Course notes: a nanobody against an ABC transporter substrate-binding protein

Target, an ABC transporter substrate-binding protein from an Actinomycetota bacterium (possibly one domain of it): MKAKIAAIVRTSRSRADGLSVYHELSPDFYSASTKSFVGKVYAALGLENIADAADSAGTGFPQLSAEYIVAAGPDLIVLADTVCCGQKPSTVASRPGWDRISAVRTGSIVRIHDSIASRWGPRLVSFFRAMSAALARL
Binder, the starting nanobody of 116 residues: EVQLVESGGGQVETGGSLRLSCQASGSISGFSMVAWFRQRPGKEREFVATIYTRRGRITYGSSVKGRFTISRDNAKSTVYLQMNSLKPEDTAVYYCYASRYGDTSWGQGTQVTVSS

The predicted pose of the binder on its target:
């Protein structure tokens, strides 16, 4: 499983380099910074993680503000709050000001079950293949 | 660890201009992004502007768009924030932030004061 993810990272890195990601854990904007498991894989992809600027405490899971997320304008949004909290691309697009975010305009919104993002497994491989496909369209 | 040093802060009247500089100890082309944040009195730190260095994409906070311009000079390892049409609500400590593959650095900040 690690080898498959490493291969996806290697083949996707040039497309990902210089793009930004927002990982959403909850509708009140808890996120996963580079100090988290999934955040380390985003960093290996060369993605800029917008949560890092908010993680002064170093917990790996800072809370962001909607104002900051909109202004940062991430190129990619990952939703880890679909099952628990009913989030989907249409609910994200309806949030005030979020329709202007690059990821929303391009439809670059990828879903992950939150339990999957903490361990190696076949569902994590499928998630990173979906990420690679989204990055190829950018 | 990359060191960031801000300069160019000071006092200016409403409608005036200032240019902030952020000097990096290494090449700025090695970062994935460089940004300015600010902290206004009694407020949380807020986003001002960013450059994503690989692709050159620039974004601005809504309160500064059209008035502030972020730019860079790779030869000097410096990022600038040109602040025009300054308002009293722009009074803040301005911080430079840089990120490189998850390595993050903050400057110590420079004070900007806009008088009525």
């Amino acid at each position: 499983m690690k080898a498959k993810i490493a291969a996806i990272v290697r083949t996707s890195r040039s497309r990902a380099d210089g793009l930004s990601v927002y990982h959403e854990l909850s509708p009140d904007f808890y996120s996963a910074s580079t100090k988290s498991f999934v955040g380390k894989v985003y960093a290996a992809l060369g993605l800029e993680n917008i949560a890092d600027a908010a993680d002064s405490a170093g917990t790996g899971f800072p809370q962001l503000s909607a104002e900051y997320i909109v202004a940062a304008g991430p190129d990619l949004i990952v939703l880890a709050d679909t099952v628990c909290c009913g989030q989907k691309p249409s609910t994200v697009a309806s949030r005030p000001g979020w329709d202007r975010i690059s990821a929303v305009r391009t439809g670059s919104i990828v879903r992950i079950h939150d339990s999957i993002a903490s361990r190696w497994g076949p569902r994590l491989v499928s998630f990173f293949r979906a990420m690679s496909a989204a990055l190829a369209r950018l | 660890e990359v060191q960031l040093v801000e300069s160019g802060g000071g006092q200016v009247e409403t409608g005036g201009s200032l240019r902030l500089s952020c000097q990096a100890s290494g090449s700025i082309s090695g970062f994935s992004m460089v940004a300015w944040f600010r902290q206004r009195p009694g407020k949380e730190r807020e986003f001002v502007a960013t450059i994503y260095t690989r692709r050159g994409r620039i974004t601005y906070g809504s309160s500064v768009k059209g008035r502030f311009t972020i730019s860079r000079d790779n030869a000097k390892s410096t990022v600038y924030l040109q602040m025009n049409s300054l308002k009293p609500e722009d009074t803040a400590v301005y911080y430079c932030y840089a990120s490189r593959y998850g390595d993050t650095s903050w400057g110590q900040g420079t004070q900007v004061t806009v008088s009525s």

Every structure and every effect on binding described here was computed by a structure prediction model; none was measured in a laboratory. Residues are numbered sequentially along each chain, not by an antibody scheme.

The target's site combined helices, one strand and several loops. Its acidic residues were D17, D52 and D75 in or near the loops and E48 beside G46 and L47. R13 and R15 supplied positive charge, while A43, A53, Y68, A71 and A72 offered smaller or more greasy surface.

In the starting model, the binder's CDR1 placed S32 and M33 against E48. CDR2 supplied R54, which paired with D17, R55, which reached the backbone of R15 and D17, and R57, which formed a salt bridge with D75. From CDR3, Y97 lay against A53, S99 hydrogen-bonded to E48, and Y101 sat near R13 and G46. The framework residues F37, F47 and W106 covered A53, Y68 and A71. Each round below mutated the incumbent, meaning the best design up to that point.

Round one combined G30R/R54K, in CDR1 and CDR2 of the binder. The pair outperformed the starting design in silico and became the incumbent. R30 made no steady contact with the target, as G30 had not. K54 kept its place against D17 and also met G18 and L19, though its salt bridge was no longer seen, and R55 lost its hydrogen bonds to the backbone of R15 and D17. Lysine still offers D17 a positive charge, but the contacts do not explain the gain, nor say which mutation brought it.

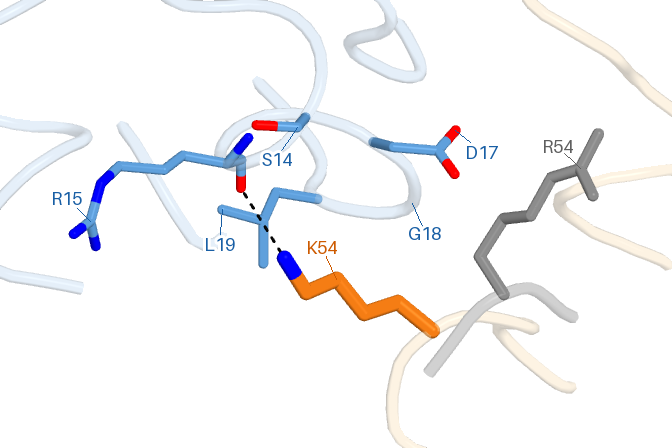
R54K in close-up, with the old side chain gray, the new one orange, and target residues S14, R15, D17, G18 and L19 blue. Throughout, dashed lines are the polar contacts of just the one model drawn; the description keeps to bonds found in a majority of the models.

Round two tried T59V/Y101H, in CDR2 and CDR3. It underperformed the incumbent in silico by a wide margin, so the incumbent stayed. T59 had used its side chain to hydrogen-bond to the backbone of A71; V59 only rested against A71 and A72. H101 kept Y101's contacts with D17, A43 and G46. Valine's side chain cannot hydrogen-bond, which may have contributed, but the two mutations were not separated.

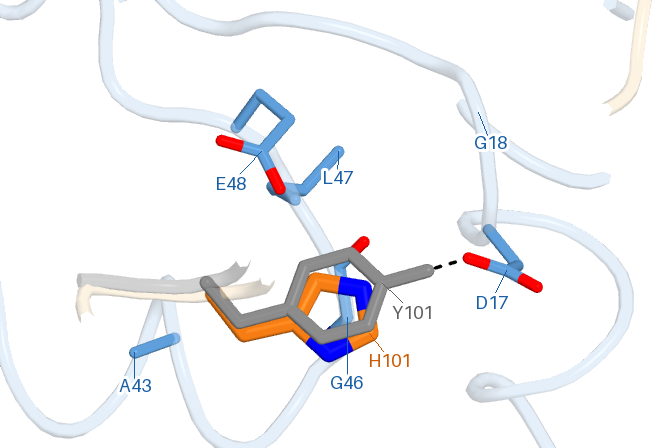
Y101H in close-up, with target residues D17, G18, A43, G46, L47 and E48.

Round three was Y52W/R100Y. In silico it underperformed, and the incumbent was kept. W52 held Y52's contacts with S20 and A72 and added E48 and I50, while M33 lost its hold on E48. Position 100 lay only at the edge of E48 before and after. More contact at position 52 therefore did not bring a better prediction; losing R100's positive charge near acidic E48 is one possible reason.

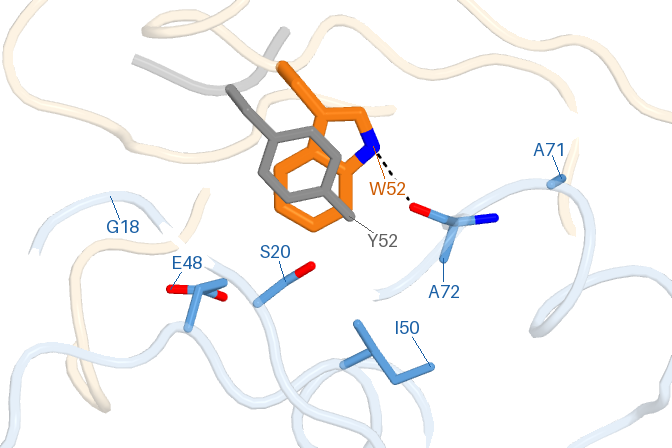
Y52W in close-up, with target residues G18, S20, E48, I50, A71 and A72.

Round four paired M33K/R100Y. The predicted result was far worse than the incumbent, which remained in place. M33 had been lying against E48, with R100 close by. The model did not settle on a reliable placement for the variant, so its new contacts cannot be read. Nor can the loss be assigned to K33 or Y100 alone.

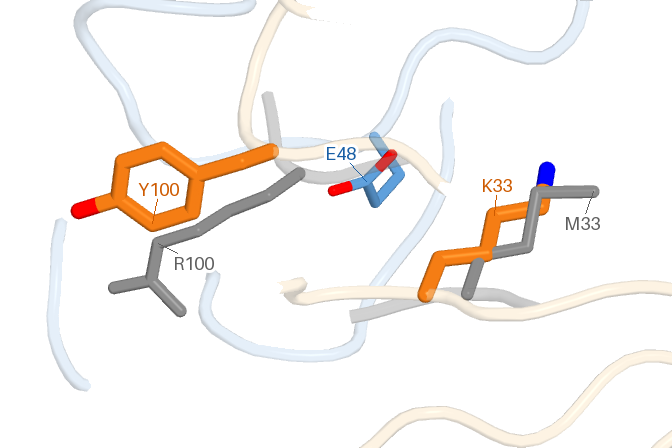
M33K and R100Y in close-up, with target residue E48.

Round five changed S32K/Y101Q. This variant underperformed in silico, and the incumbent went forward unchanged. S32 had hydrogen-bonded to E48; K32 stayed against E48 and formed a salt bridge with D17. Q101 still touched A43 and G46 but lost Y101's hydrogen bond to D17. On paper, one link to D17 replaced another, so the contacts do not explain the result.

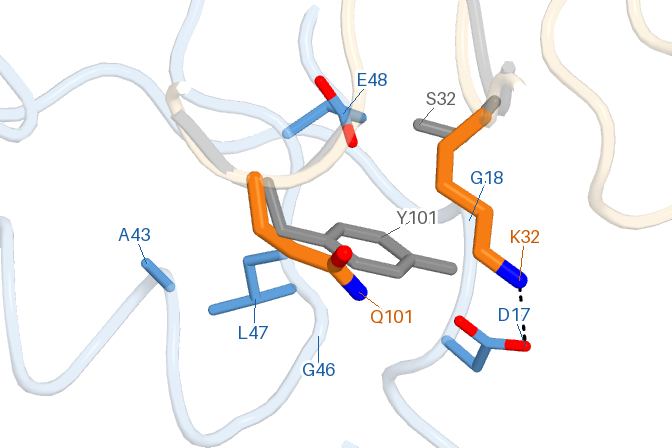
S32K and Y101Q in close-up, with target residues D17, G18, A43, G46, L47 and E48.

Round six introduced K54L/G102N. It fell far behind the incumbent in silico and was dropped. K54 had been lying along D17, G18 and L19, and G102 had only grazed T34 and D52. No trustworthy pose emerged for the variant. Leucine has no charge to offer D17, a plausible part of the problem, though N102 came with it.

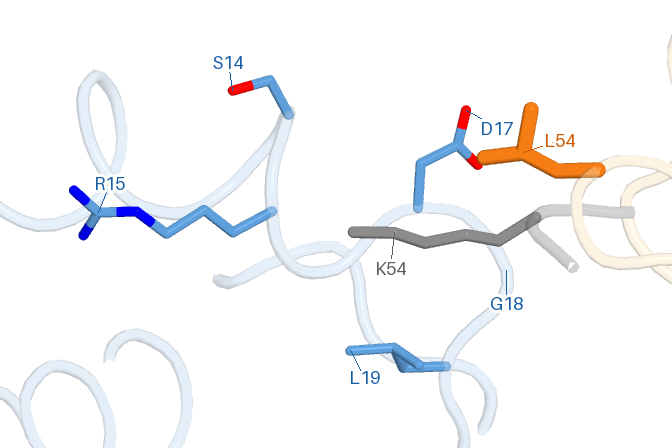
K54L in close-up, with target residues S14, R15, D17, G18 and L19.

Round seven replaced two CDR2 arginines, R55G/R57N. The double mutant greatly underperformed in silico, leaving the incumbent as it was. Both arginines had formed salt bridges with D75, and R57 also reached the backbone of G73. The variant had no dependable pose. Removing two positive charges facing one aspartate is a likely cause, but the pair does not show how much each arginine mattered.

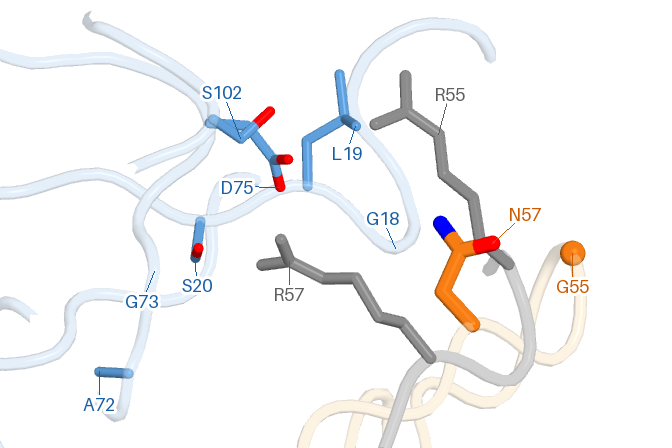
R55G and R57N in close-up, with target residues G18, L19, S20, A72, G73, D75 and S102.

Round eight tested S99R alone. By prediction it was far worse, so S99 stayed. This CDR3 serine had hydrogen-bonded to E48; with arginine there, the model lost confidence in how the two proteins meet. Arginine's charge should suit a glutamate, so its size is the likelier difficulty.

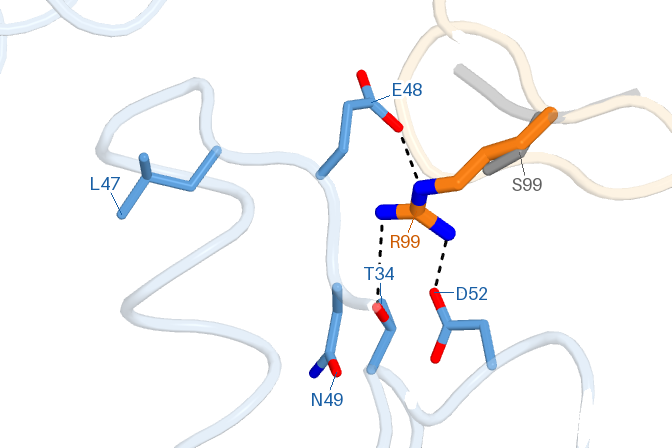
S99R in close-up, with target residues T34, L47, E48, N49 and D52.

Round nine tested R57Y alone. It underperformed in silico, and the incumbent kept its arginine. R57 had joined D75 through a salt bridge and hydrogen-bonded to the backbone of G73; Y57 held no steady contact with the target. Because nothing else was mutated, the drop belongs to this position, and the missing positive charge opposite D75 probably accounts for much of it.

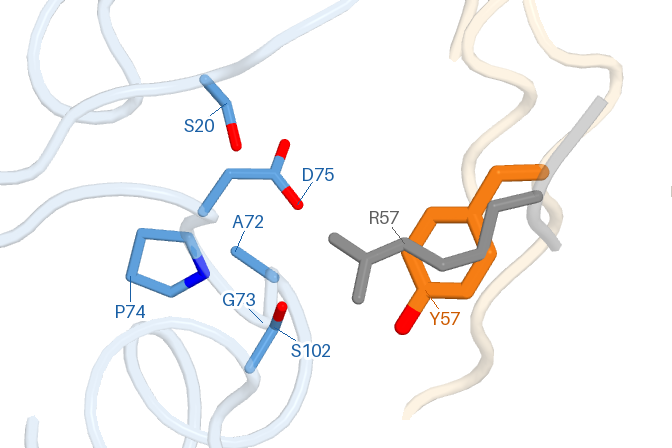
R57Y in close-up, with target residues S20, A72, G73, P74, D75 and S102.

Round ten joined S32G/S99P. The pair underperformed heavily in silico and was set aside. Both serines had hydrogen-bonded to E48, and neither replacement has a side chain able to do so. That may have hurt, but without a reliable pose the two changes cannot be told apart.

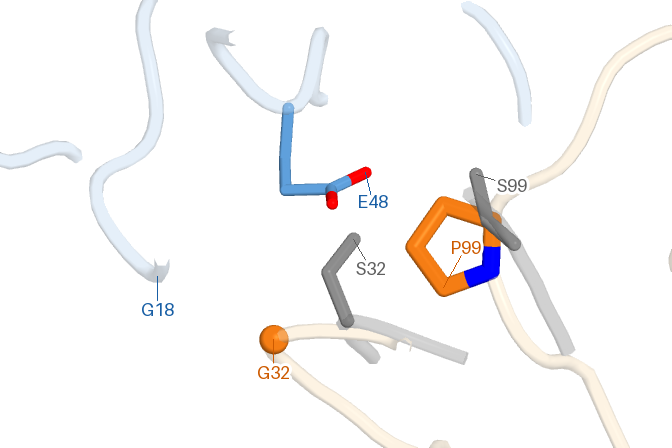
S32G and S99P in close-up, with target residues G18 and E48.

Round eleven made the single mutation R100F. It did not match the incumbent in silico and was not carried forward. F100, like R100, only skimmed E48. Elsewhere R55 regained hydrogen bonds to the backbone of R15 and D17, while Y52 lost its bond to the backbone of A72. The drop may reflect the loss of a positive charge near E48, even though direct contact was slight.

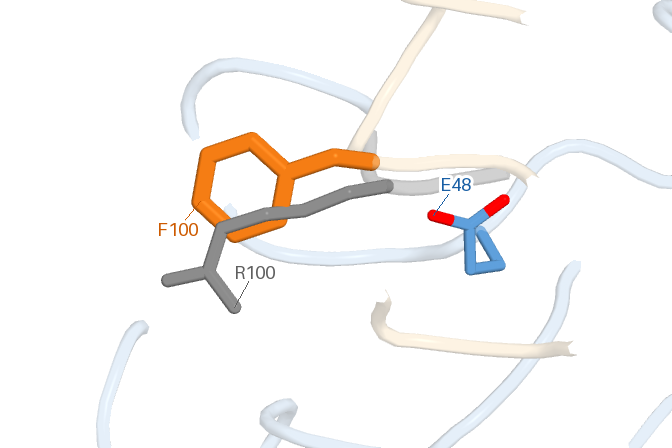
R100F in close-up, with target residue E48.

Round twelve returned to position 99 with S99Y alone. The model again predicted a far worse design, so serine remained. Tyrosine can hydrogen-bond, yet no convincing pose was found. Its bulk, where S99 had sat against E48, is the simplest explanation.

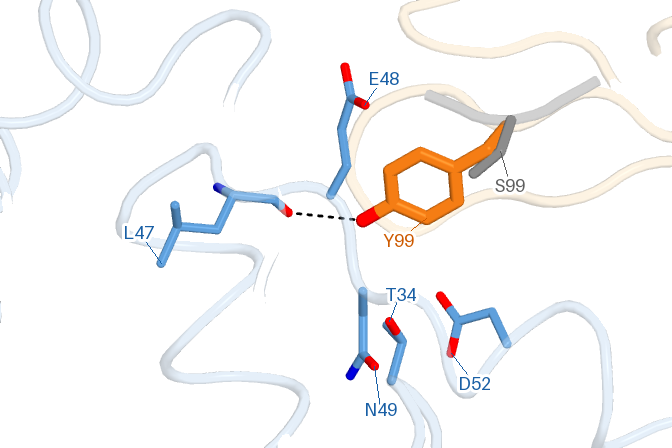
S99Y in close-up, with target residues T34, L47, E48, N49 and D52.

Round thirteen made S32R alone. It underperformed by a large margin in silico, and S32 was retained. Yet R32 formed a salt bridge with D17 and still lay against E48, and R55 gained contacts with R15, D17 and G18. The listed contacts improved while the prediction collapsed, and they do not show why.

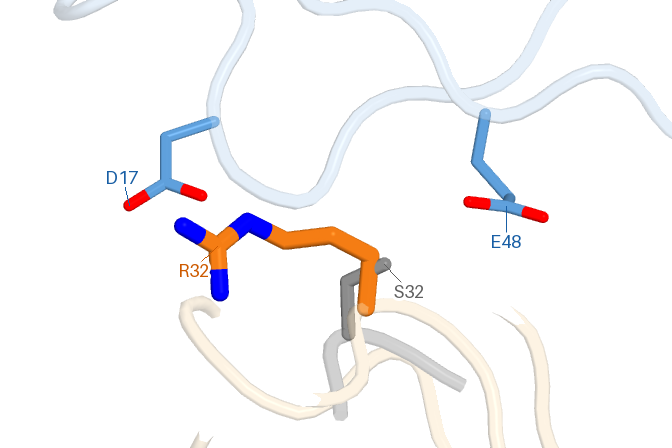
S32R in close-up, with target residues D17 and E48.

Round fourteen combined R100K/Y101L in CDR3. In silico it performed about level with the incumbent, which was therefore kept. K100 remained at the fringe of E48. L101 kept A43 and G46 and added L47, but lost Y101's hydrogen bond to D17. Lysine preserves the positive charge at position 100, which may help explain why little changed.

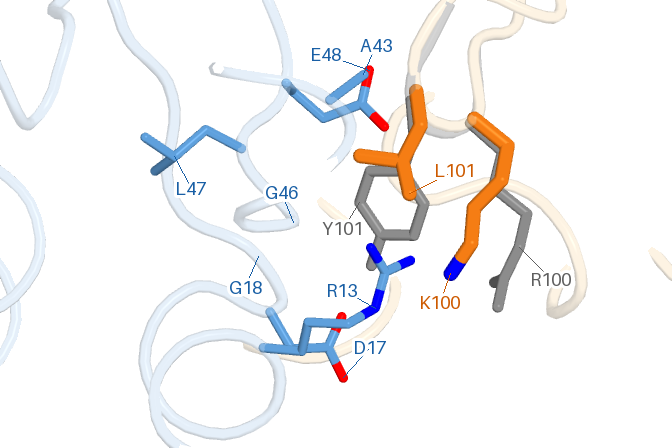
R100K and Y101L in close-up, with target residues R13, D17, G18, A43, G46, L47 and E48.

Round fifteen paired M33R/Y101A. It outperformed in silico and became the new incumbent. R33 kept M33's contact with E48 and added a hydrogen bond to Y68. A101 still touched A43 and G46 but gave up Y101's links to D17 and E48, while R100 now formed a salt bridge with D17. The added polar contacts may have outweighed those lost, but the credit belongs to the pair.

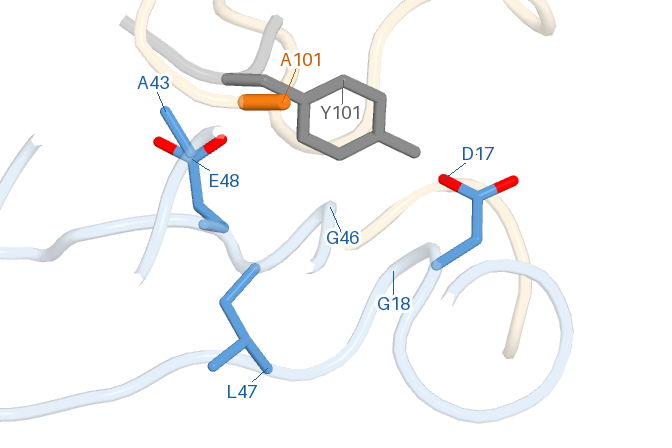
Y101A in close-up, with target residues D17, G18, A43, G46, L47 and E48.

Round sixteen tried K54Y/S99R on this new background. In silico it was far inferior, and the incumbent stood. K54 had held D17 by a salt bridge and reached the backbone of S14; S99 had hydrogen-bonded to E48. The variant had no reliable pose. S99R had already failed to keep pace when tested alone, so it may suffice to explain this result, leaving K54Y unjudged.

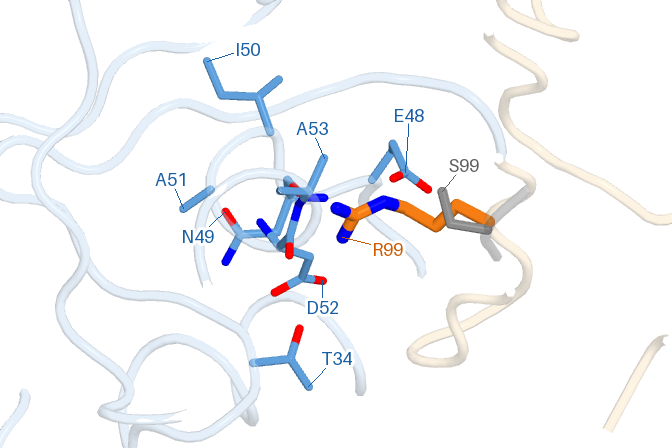
S99R laid onto the earlier design's pose, with target residues T34, E48, N49, I50, A51, D52 and A53.

Round seventeen made S32G alone. This time the design outperformed the incumbent in silico, and G32 was carried forward. S32 had been resting against E48; G32 scarcely met E48 or G18. Meanwhile K54 gained the backbone of R15 and contact with L19, and R55 reached the backbone of L138. Losing the side chain may have left the neighboring loops more room to settle.

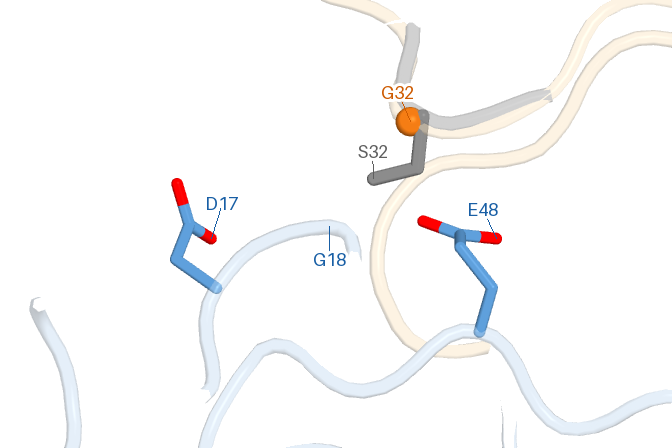
S32G in close-up, with target residues D17, G18 and E48.

Round eighteen changed Y97L in CDR3. It underperformed severely in silico, so Y97 stayed. Y97 had lain against A53, and the leucine variant gave no dependable pose. Leucine is greasy but lacks tyrosine's aromatic ring and hydroxyl, and either loss could matter.

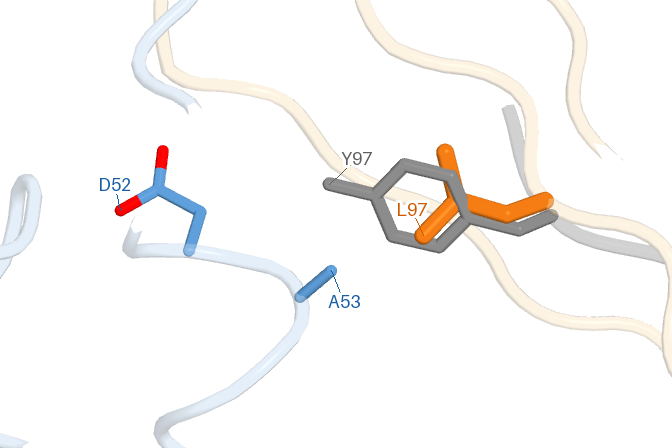
Y97L in close-up, with target residues D52 and A53.

The best design was therefore the round seventeen incumbent, carrying G30R, S32G, M33R, R54K and Y101A. In silico it far outperformed the starting nanobody, with a confidently predicted interface.

Final binder: EVQLVESGGGQVETGGSLRLSCQASGSISRFGRVAWFRQRPGKEREFVATIYTKRGRITYGSSVKGRFTISRDNAKSTVYLQMNSLKPEDTAVYYCYASRAGDTSWGQGTQVTVSS

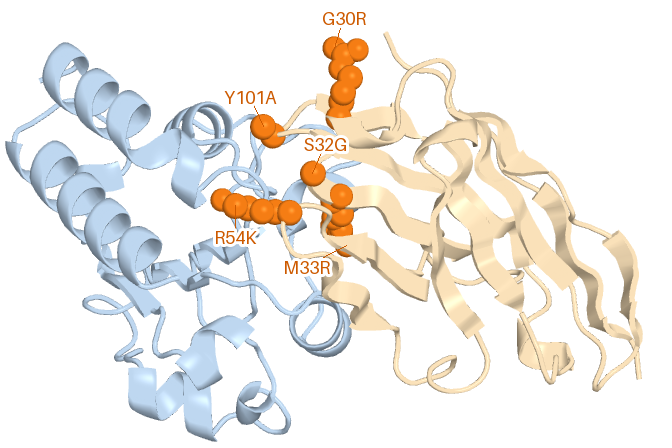
The whole final complex, target pale blue and binder pale orange, with side chains that differ from the start shown as orange spheres.

For this target, the predictions favor positive charge in the binder's CDR2. R57 facing D75 has the clearest support, since R57Y was tested alone; R55 probably helps, but was removed only alongside R57. Lysine at 54 suits D17 and the nearby backbone, though every mutation there came with another. In CDR3, they favor keeping S99 small and able to hydrogen-bond to E48: arginine and tyrosine each did far worse alone, and proline did so in a pair. Y97 should remain against A53, at least in preference to leucine. Position 100 seems to want a positive charge, as phenylalanine was worse alone, while lysine, paired with Y101L, roughly held level.

In CDR1, glycine was favored at 32 once R33 and A101 were present, whereas arginine there did far worse on the earlier background despite its salt bridge. R33 looks useful beside E48 and Y68, but only as part of a pair, and K33 fared badly in different company. Position 101 tolerated alanine and leucine in pairs, so tyrosine does not appear essential. T59 is best kept for its bond to the backbone of A71, though its one test was also paired. F37, F47 and W106 cover the greasy patch in the model but were never mutated. Above all, avoid bulk at 99, loss of charge at 57, and judging a mutation by its number of contacts alone.